# Fitting an antibody to the helices and loops of an ABM domain

A surface that mixes carboxylates with exposed hydrocarbon makes competing demands on a binder, which must cover the nonpolar groups without stripping water from charges it cannot pair. The site examined here, on an ABM domain-containing protein from Pseudomonadota, posed this problem: acidic and basic helical residues lay beside leucines, a proline-containing loop and a strand.

Target sequence: MAITVILEAKAKPGTGNDFIKTMQAILPDTRSYDGCIEINTYQNQDDADVMVLVGKWESREKYDKYLGWRHERGDLDTLGEALAGEPSIRYFDLTDA

Starting antibody Fv: VH: QVKLQQSGAEFVKAGASVKLSCKTSGYDFTTNLMHWVKQSPGQGLEWIGEIDPEDGKTNYNQKFKGKATLTVDKSSSTAYMHLNSLTSEDSAVYYCTSGYDPDRSWGQGTTVTVSS VL: DIELTQSPLSLPVSLGDQASISCTSSQSYLFKSFGSFLHWYLQKPGQSPKLLIYTTKYRASGVPDRFSGSGSGTDFTLKISRVEAADLGIYFCSQRLFRQFTFGGGTKLEIK

Co-folded model of the target and the binder:
Amino acid sequence: MAITVILEAKAKPGTGNDFIKTMQAILPDTRSYDGCIEINTYQNQDDADVMVLVGKWESREKYDKYLGWRHERGDLDTLGEALAGEPSIRYFDLTDA
Amino acid sequence: QVKLQQSGAEFVKAGASVKLSCKTSGYDFTTNLMHWVKQSPGQGLEWIGEIDPEDGKTNYNQKFKGKATLTVDKSSSTAYMHLNSLTSEDSAVYYCTSGYDPDRSWGQGTTVTVSS
Amino acid sequence: DIELTQSPLSLPVSLGDQASISCTSSQSYLFKSFGSFLHWYLQKPGQSPKLLIYTTKYRASGVPDRFSGSGSGTDFTLKISRVEAADLGIYFCSQRLFRQFTFGGGTKLEIK
């Protein structure tokens, strides 16, 4: 069952555009990963250091496997060094509203 | 099918060196980090270090810096671990492992026995 | 240094018993929102470790549903609902934090 995964992150002060460049570099591999349907990055209009990644995935298990792959490669550690604090990740089902 | 075939048992004297091998097949050798793990008799597992077969970059457990040296040969899809200045504390089974769980594969292990 | 502490070190059981193994990490992941990357392995004599549970809760391919994993933060549990002879051996948890692999000390599941 497809899900929407929403990741919100705040980059270190003044580095929001560098975060976007990093996403440009790594997200092609994300889009090719088994179970990724689509992923888009959004920058907050009131705070350029706040970004939201909105992804659609075939299942939560496939997203968790992808995240484990990023983790083992060290990519999540690198991401953590660029952030001002803990990101949030939330998981949603599509409704008929 | 992914296979990690390790070299045979080693019986060596203290003070010598040994070079263990891990030959891979069934996947693109350069796509995954190769890890080495030590298991002493009756003990748990200790991570020794990792090597990226694409560029040869290594990252070692601090405990094994100076003891272990990891290398790769891309043309033969083979990873190597060199252990120097062997002591009885180096007697163990050594594993290579590659991939990312749940798709990780393990070699069968190589027993190293160090005698005085 | 990151340590994984398993409990108990030895777990004698009768076949058909429920078994529970604990693994405690000395550190949590920097970002708890990413979940935990704690894995469970079974090792039988003369064999390499075999994956049972990955990412705290997912069973590896071919692993029966009597195995389940749970936990968060620093505290993790592997449960076996009905122990069979094929389940005997040494269980290890493992975790990768800050580009280091760490393994628990092992829990020997054995017959009373």

All structures were computer models, and the effects on binding were predicted from them rather than measured. Antibody residues carry the prefix HC (heavy chain) or LC (light chain), and unprefixed residues belong to the target. Numbering is sequential along each chain and follows no antibody scheme. Each variant was made from, and compared with, the best design so far, termed the working design.

## 1. CDR-L1 and CDR-L3

Together, LC Y29K, LC F34W, LC F37M and LC F98N were predicted to leave binding about the same and were not retained. The larger LC W34 added contacts with H71 and L79, whereas LC M37 lost L67 and L76, and LC K29 left H71. Nearby, LC R99 gained a salt bridge to E81. Gains and losses may have cancelled.

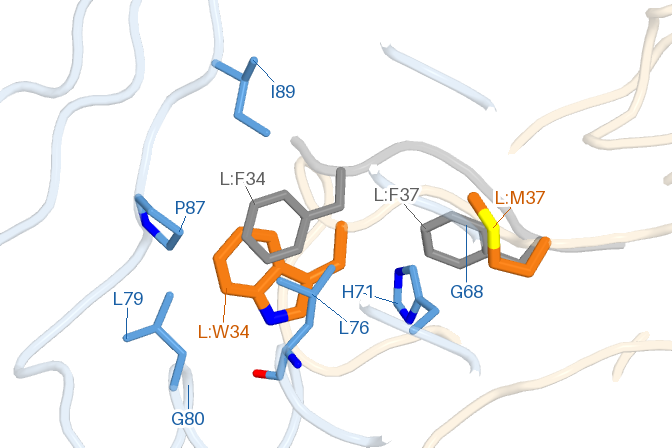
LC F34W and LC F37M near H71, L76, L79 and I89, with old side chains gray, new ones orange and target residues blue. Throughout, dashed lines are the polar contacts of just the one model drawn; the discussion ignores those that don't recur across predictions.

## 2. CDR-H3 and all three light-chain loops

The variant carrying HC Y100L, LC F37V, LC K57R and LC R96H was predicted to diminish binding. LC H96 lacked the arginine's hydrogen bonds to H71 and the E72 backbone, and the short LC V37 no longer reached L67 or L76. These losses perhaps outweighed a new salt bridge from LC R57 to D64 and added packing of HC L100 against E72.

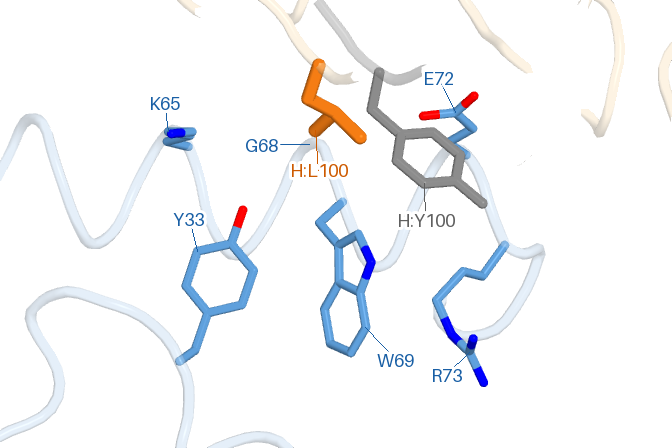
HC Y100L beside W69 and E72.

## 3. CDR-H3, CDR-L1 and CDR-L3

No appreciable change in binding was predicted for HC D103N, LC F31I, LC F34Y and LC F101Y, so the starting design stood. Neutral HC N103 gave up the K65 salt bridge, and LC I31 covered less of the target loop. LC Y34 preserved the phenylalanine's packing, while LC Y101 gained a possibly compensating hydrogen bond to E72.

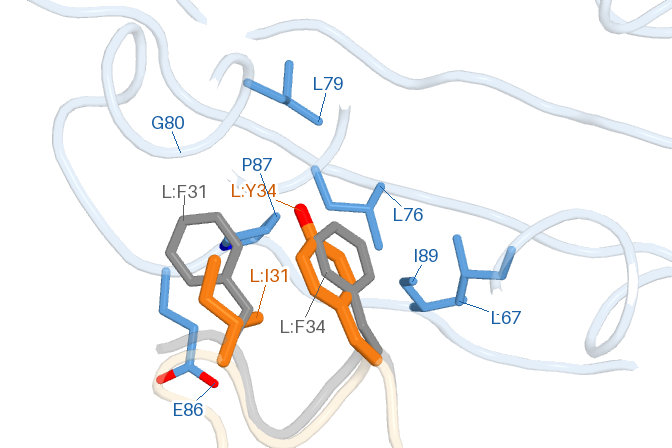
LC F34Y and LC F31I with L76, E86, P87 and I89.

## 4. CDR-H3 and CDR-L1

HC R104A, LC Y29A, LC F31L and LC S33K left predicted binding essentially unchanged and were set aside. The alanines removed, respectively, a salt bridge to E72 and packing against H71. LC L31 still touched G80 and E86, and LC K33 kept the backbone hydrogen bond to E86. New heavy-chain contacts with G68, W69 and R73 may have offset the losses.

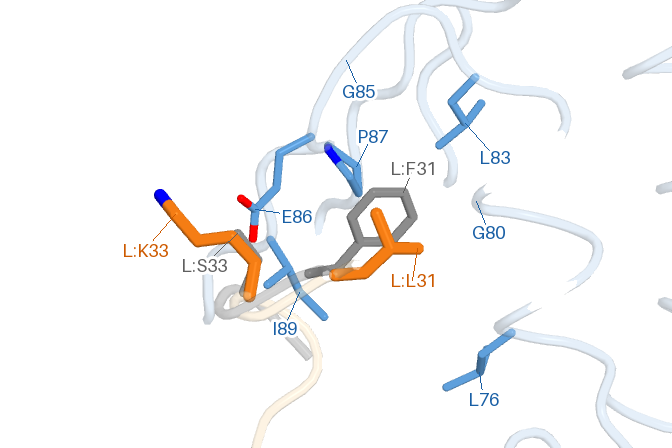
LC F31L and LC S33K near G80, E86 and P87.

## 5. CDR-H3 and CDR-L1

Binding was predicted to hold steady with HC Y100K, HC D103E, HC R104G and LC F34M, none of which was adopted. The salt bridges to K65 and E72 disappeared, and HC K100 lay against Y33 instead of W69. Flexible, nonpolar LC M34 maintained contact with L76, P87 and I89. The two salt bridges thus appeared dispensable in this setting.

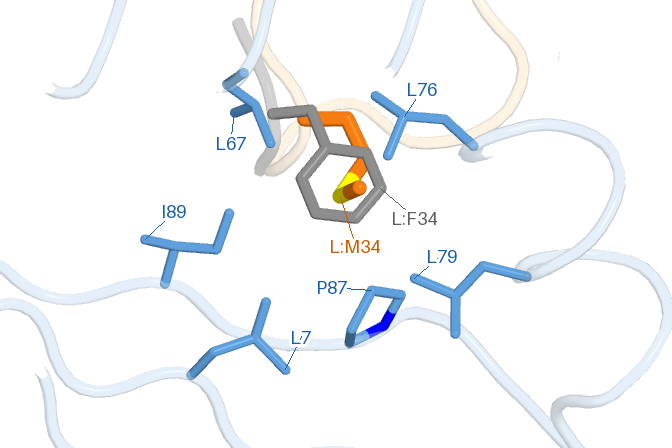
LC F34M among L76, P87 and I89.

## 6. CDR-L2

The single replacement LC K57S had no clear effect on predicted binding and was not kept. It removed a positive charge near R60, and the serine made no lasting contact. Any repulsion from the lysine had probably cost little.

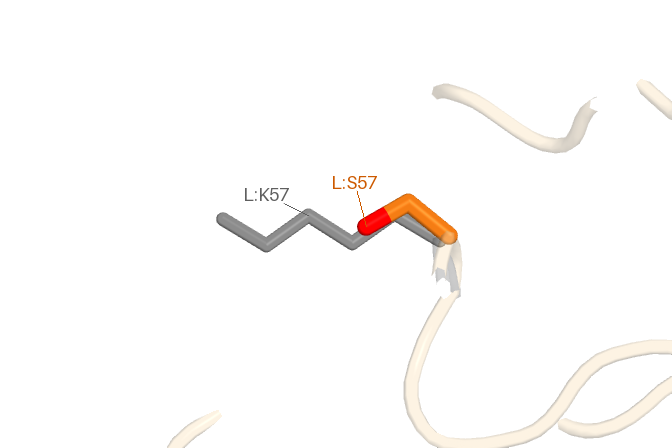
LC K57S, with the old binder laid onto the new pose and no target residue near enough to draw.

## 7. CDR-L3

On its own, LC F98N was predicted to boost binding, and it entered the working design. The phenylalanine had only grazed D77, and the asparagine made no persistent contact. Its neighbour LC R99, however, exchanged a hydrogen bond to the R73 backbone for packing on D77 and a salt bridge to E81, suggesting an indirect benefit. The same exchange had occurred in variant 1, where the other replacements may have masked it.

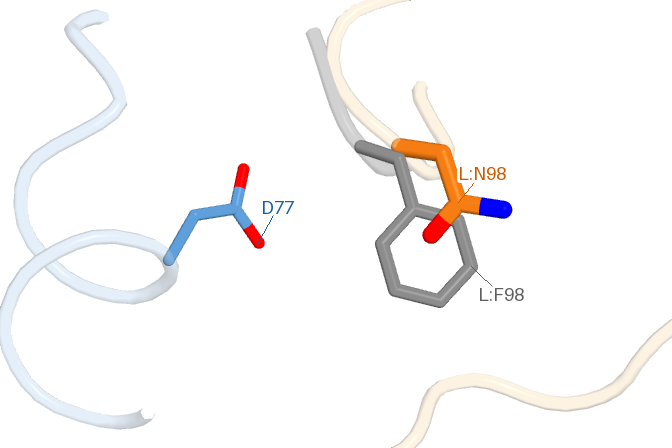
LC F98N beside D77.

## 8. All three light-chain loops

Combining LC Y29L, LC F31N, LC K57R and LC R99K was predicted to diminish binding. Polar LC N31 hydrogen-bonded to H71 and D77, abandoning the ring's packing on G80, E86 and P87. LC K99 kept its charge but touched only G74, losing D77, T78 and E81. LC R57 again paired with D64, apparently without making up the difference.

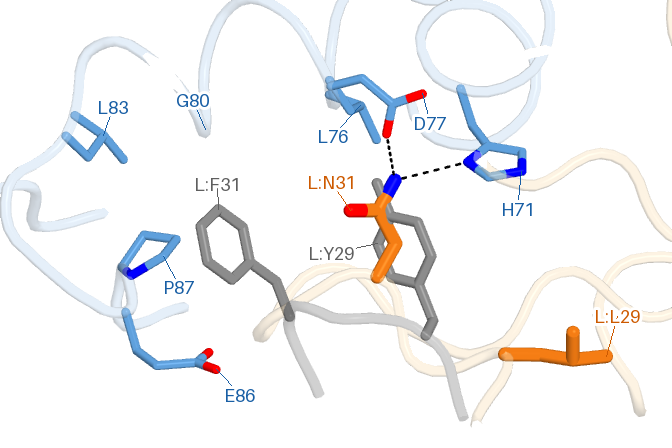
LC F31N and LC Y29L with H71, D77, G80 and P87.

## 9. CDR-H3, CDR-L1 and CDR-L3

Diminished binding was predicted for HC Y100I, LC L30P, LC F34I and LC R96Q. Branched LC I34 reached I89 but not L76 or P87, suggesting that hydrophobicity without reach was insufficient. LC Q96 still hydrogen-bonded to H71 and E72 but stopped packing on the latter, while HC I100 traded R73 for K65 and G68.

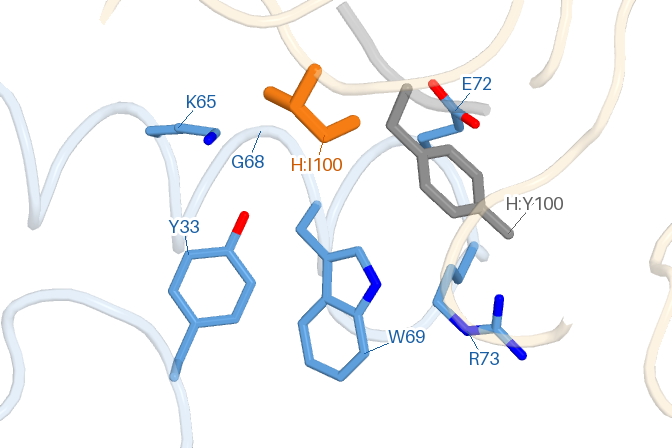
HC Y100I near K65, G68, W69 and E72.

## 10. CDR-H1, CDR-H3, CDR-L2 and CDR-L3

HC L33F, HC G99L, LC Y58R and LC F101I were jointly predicted to diminish binding. LC Y58 had packed against E61 and D64 and hydrogen-bonded to D64. The arginine formed a salt bridge there but brought positive charge near R60, a possible penalty. HC F33 gained packing on R73, while HC L99 and LC I101 found no stable partner.

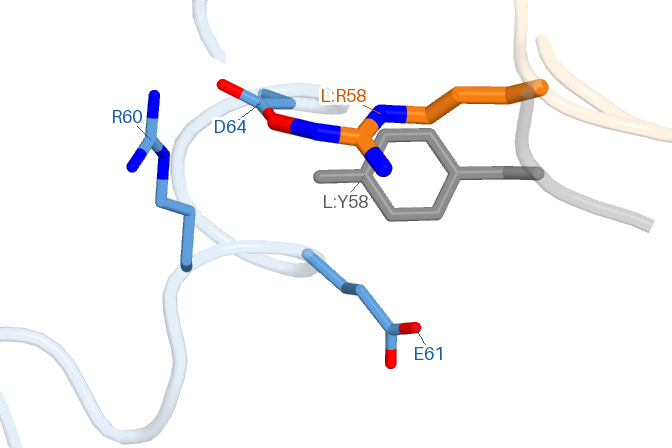
LC Y58R with R60, E61 and D64.

## 11. CDR-H3, CDR-L1 and the light-chain framework

With HC G99F, HC D101L, LC S33T and LC Y54N, predicted binding diminished. Both new heavy-chain side chains packed on W69, and LC T33 lay along E86 to I89. However, LC N54 lost the tyrosine's hydrogen bond to E61, HC Y100 left W69 and E72, and HC D103 lost its K65 salt bridge. The contacts did not reveal which loss mattered.

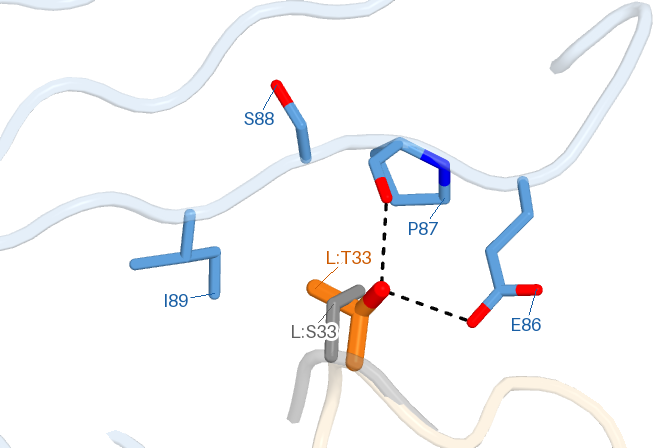
LC S33T alongside E86, P87, S88 and I89.

## 12. CDR-H1 and CDR-L1

The replacements HC T31I, LC Y29F, LC S33N and LC F37T were predicted to diminish binding. LC F29 lost H71, and small, polar LC T37 retained only that residue. LC N33 exchanged its backbone hydrogen bond to E86 for one to Y91, which may have reflected an unfavourable shift of the loop.

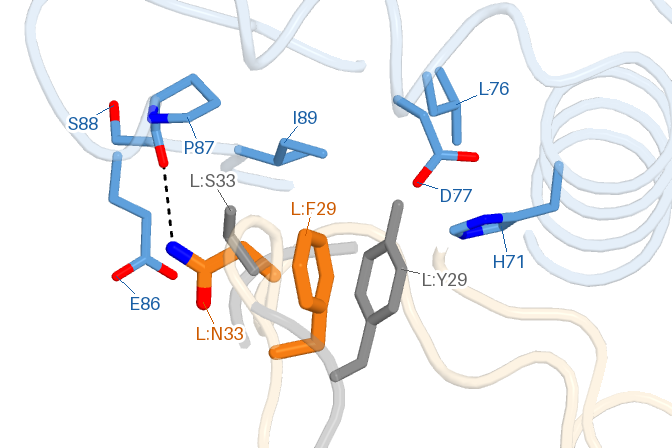
LC S33N and LC Y29F near H71, E86, P87 and I89.

## 13. CDR-L1 and CDR-L2

For LC K32P, LC S33E, LC F34M and LC Y58F, the prediction was diminished binding. LC P32, having no amide hydrogen, lost the backbone bond to E86, and LC E33 placed an acid against that same glutamate. LC M34 reached only I89, unlike in variant 5, and LC F58 disengaged from E61 and D64.

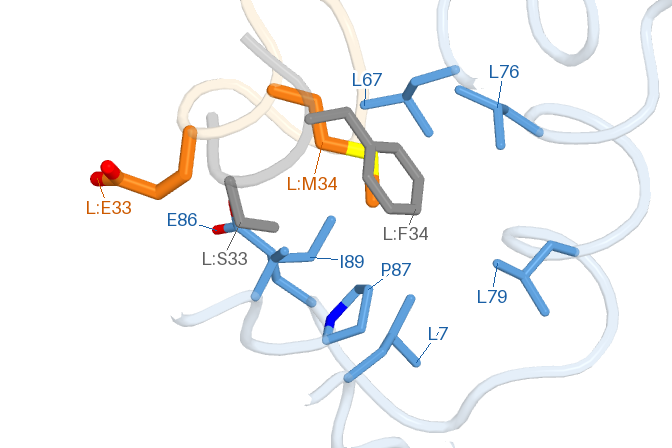
LC F34M and LC S33E with L76, E86, P87 and I89.

## 14. CDR-L1 and CDR-L2

A variant with LC F31N, LC S33D, LC F37Y and LC Y58M was predicted to diminish binding. LC N31 lost G80 and P87, and neither LC K32 nor LC D33 kept its backbone bond to E86, so the hold on the target loop probably loosened. LC Y37 touched only H71, and LC M58 made no sustained contact.

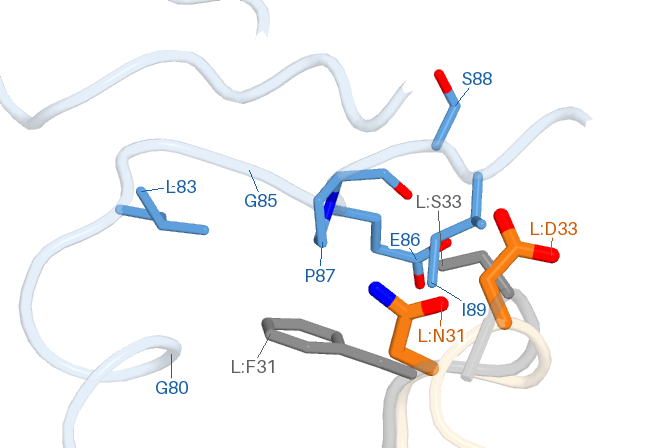
LC F31N and LC S33D near G80, E86, S88 and I89.

## 15. CDR-L2

LC Y58F alone was predicted to diminish binding. Removing the hydroxyl eliminated the hydrogen bond to D64, the ring left E61 and D64, and LC Y54 lost its bond to E61. In this working design, the hydroxyl seemed to hold the region against the acidic helix.

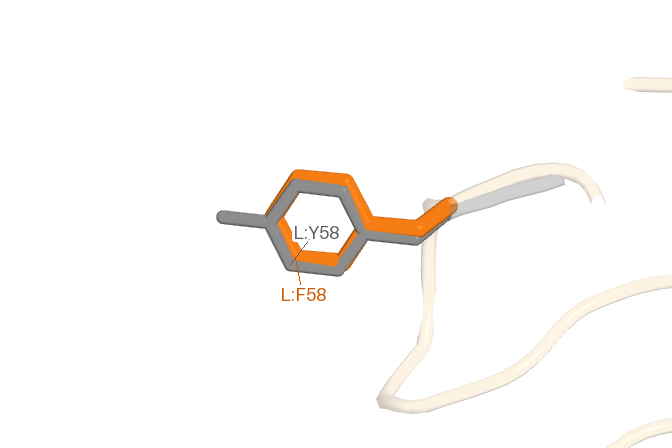
LC Y58F, with the old binder superimposed on the new pose and no target residue close enough to show.

## 16. CDR-H3, CDR-L1 and CDR-L2

Together, HC G99F, LC S33A, LC F37I and LC Y58F were predicted to boost binding, and all joined the working design. HC F99 packed on W69 and E72, where glycine had offered almost nothing, and CDR-H1 gained contacts with W69 and R73. LC A33 kept the backbone bond to E86 while packing on P87 and I89, although LC I37 touched only H71.

LC F58 now rested against E61, D64 and K65. Because it had been unfavourable alone, and HC G99F had appeared in the unfavourable variant 11, the benefit probably depended on the combination.

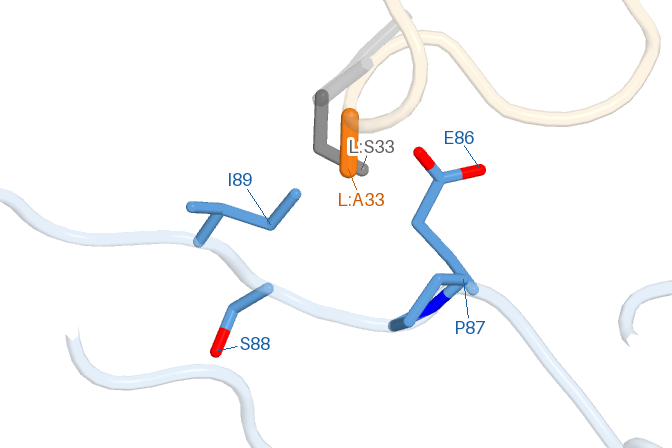
LC S33A beside E86, P87, S88 and I89.

## 17. CDR-H3 and CDR-L1

HC D101S, LC Y29V, LC L30T and LC H39F were predicted to diminish binding sharply. In the updated working design, LC Y29 hydrogen-bonded to H71, LC H39 to E72 and HC D101 to Y33. These bonds vanished, and LC F31 slipped from G80, G85 and E86 towards L76. Earlier variants had tolerated losing LC Y29, so either its role had grown or another change, plausibly depriving E72 of its histidine partner, weighed more.

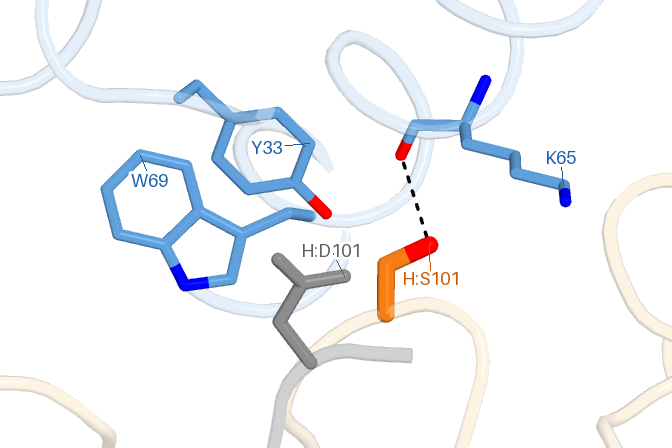
HC D101S with Y33, K65 and W69.

## 18. CDR-H3, CDR-L1 and CDR-L3

HC D101G, LC G35P, LC L38V and LC R99Y were predicted to boost binding and were carried forward. LC P35 added packing on L67 and L76, the leucines vacated with LC F37I, and may also have stiffened the loop. LC Y99 replaced the E81 salt bridge with packing and hydrogen bonds to D77 and E81. HC G101 only brushed Y33 and W69, and LC V38 stayed off the interface. No single replacement could be credited.

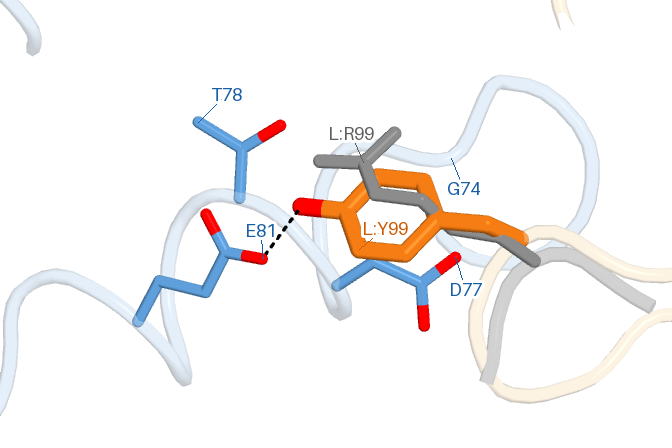
LC R99Y near G74, D77, T78 and E81.

## The final design and the preferences of the site

Variant 18 was the best design overall, with a confidently modelled interface and predicted binding far better than at the start. It carried HC G99F, HC D101G, LC S33A, LC G35P, LC F37I, LC L38V, LC Y58F, LC F98N and LC R99Y.

Final sequence: VH: QVKLQQSGAEFVKAGASVKLSCKTSGYDFTTNLMHWVKQSPGQGLEWIGEIDPEDGKTNYNQKFKGKATLTVDKSSSTAYMHLNSLTSEDSAVYYCTSFYGPDRSWGQGTTVTVSS VL: DIELTQSPLSLPVSLGDQASISCTSSQSYLFKAFPSIVHWYLQKPGQSPKLLIYTTKFRASGVPDRFSGSGSGTDFTLKISRVEAADLGIYFCSQRLNYQFTFGGGTKLEIK

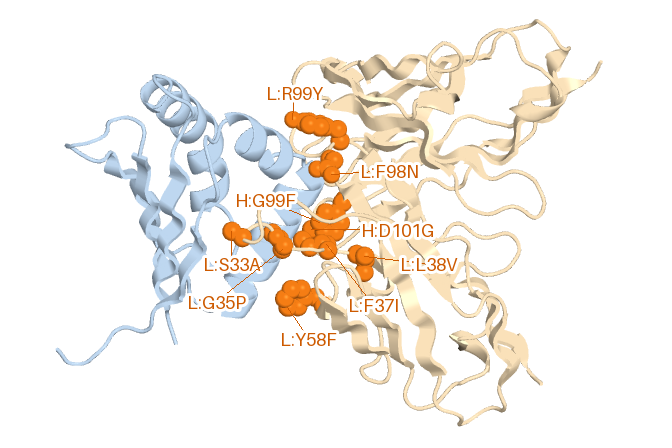
The whole final complex, with the target pale blue, the binder pale orange and side chains that differ from the start as orange spheres.

The predictions favoured a largely nonpolar CDR-L1 face: bulky LC F31 and LC F34 across the surface from L76 to P87, small LC A33 against P87 and I89, and LC P35 on the helical leucines. Backbone hydrogen bonds from LC K32 and LC A33 secured E86. Around H71 and E72, they favoured polar partners at LC Y29, LC H39 and LC R96, alongside the ring of HC F99. D77 and E81 were met by LC R96, LC N98 and LC Y99, and the helix at E61 and D64 by an aromatic residue at LC 58.

The predictions disfavoured variants with asparagine at LC 31, acids at LC 33, isoleucine at LC 34, or replacements of LC H39 or LC R96, although none of these was tested alone. Removing the LC Y58 hydroxyl was favoured only in a combination that kept the ring in contact. Despite the site's acidity, the models gave little support to simply adding salt bridges, and favoured close nonpolar packing with hydrogen-bond partners for the neighbouring carboxylates.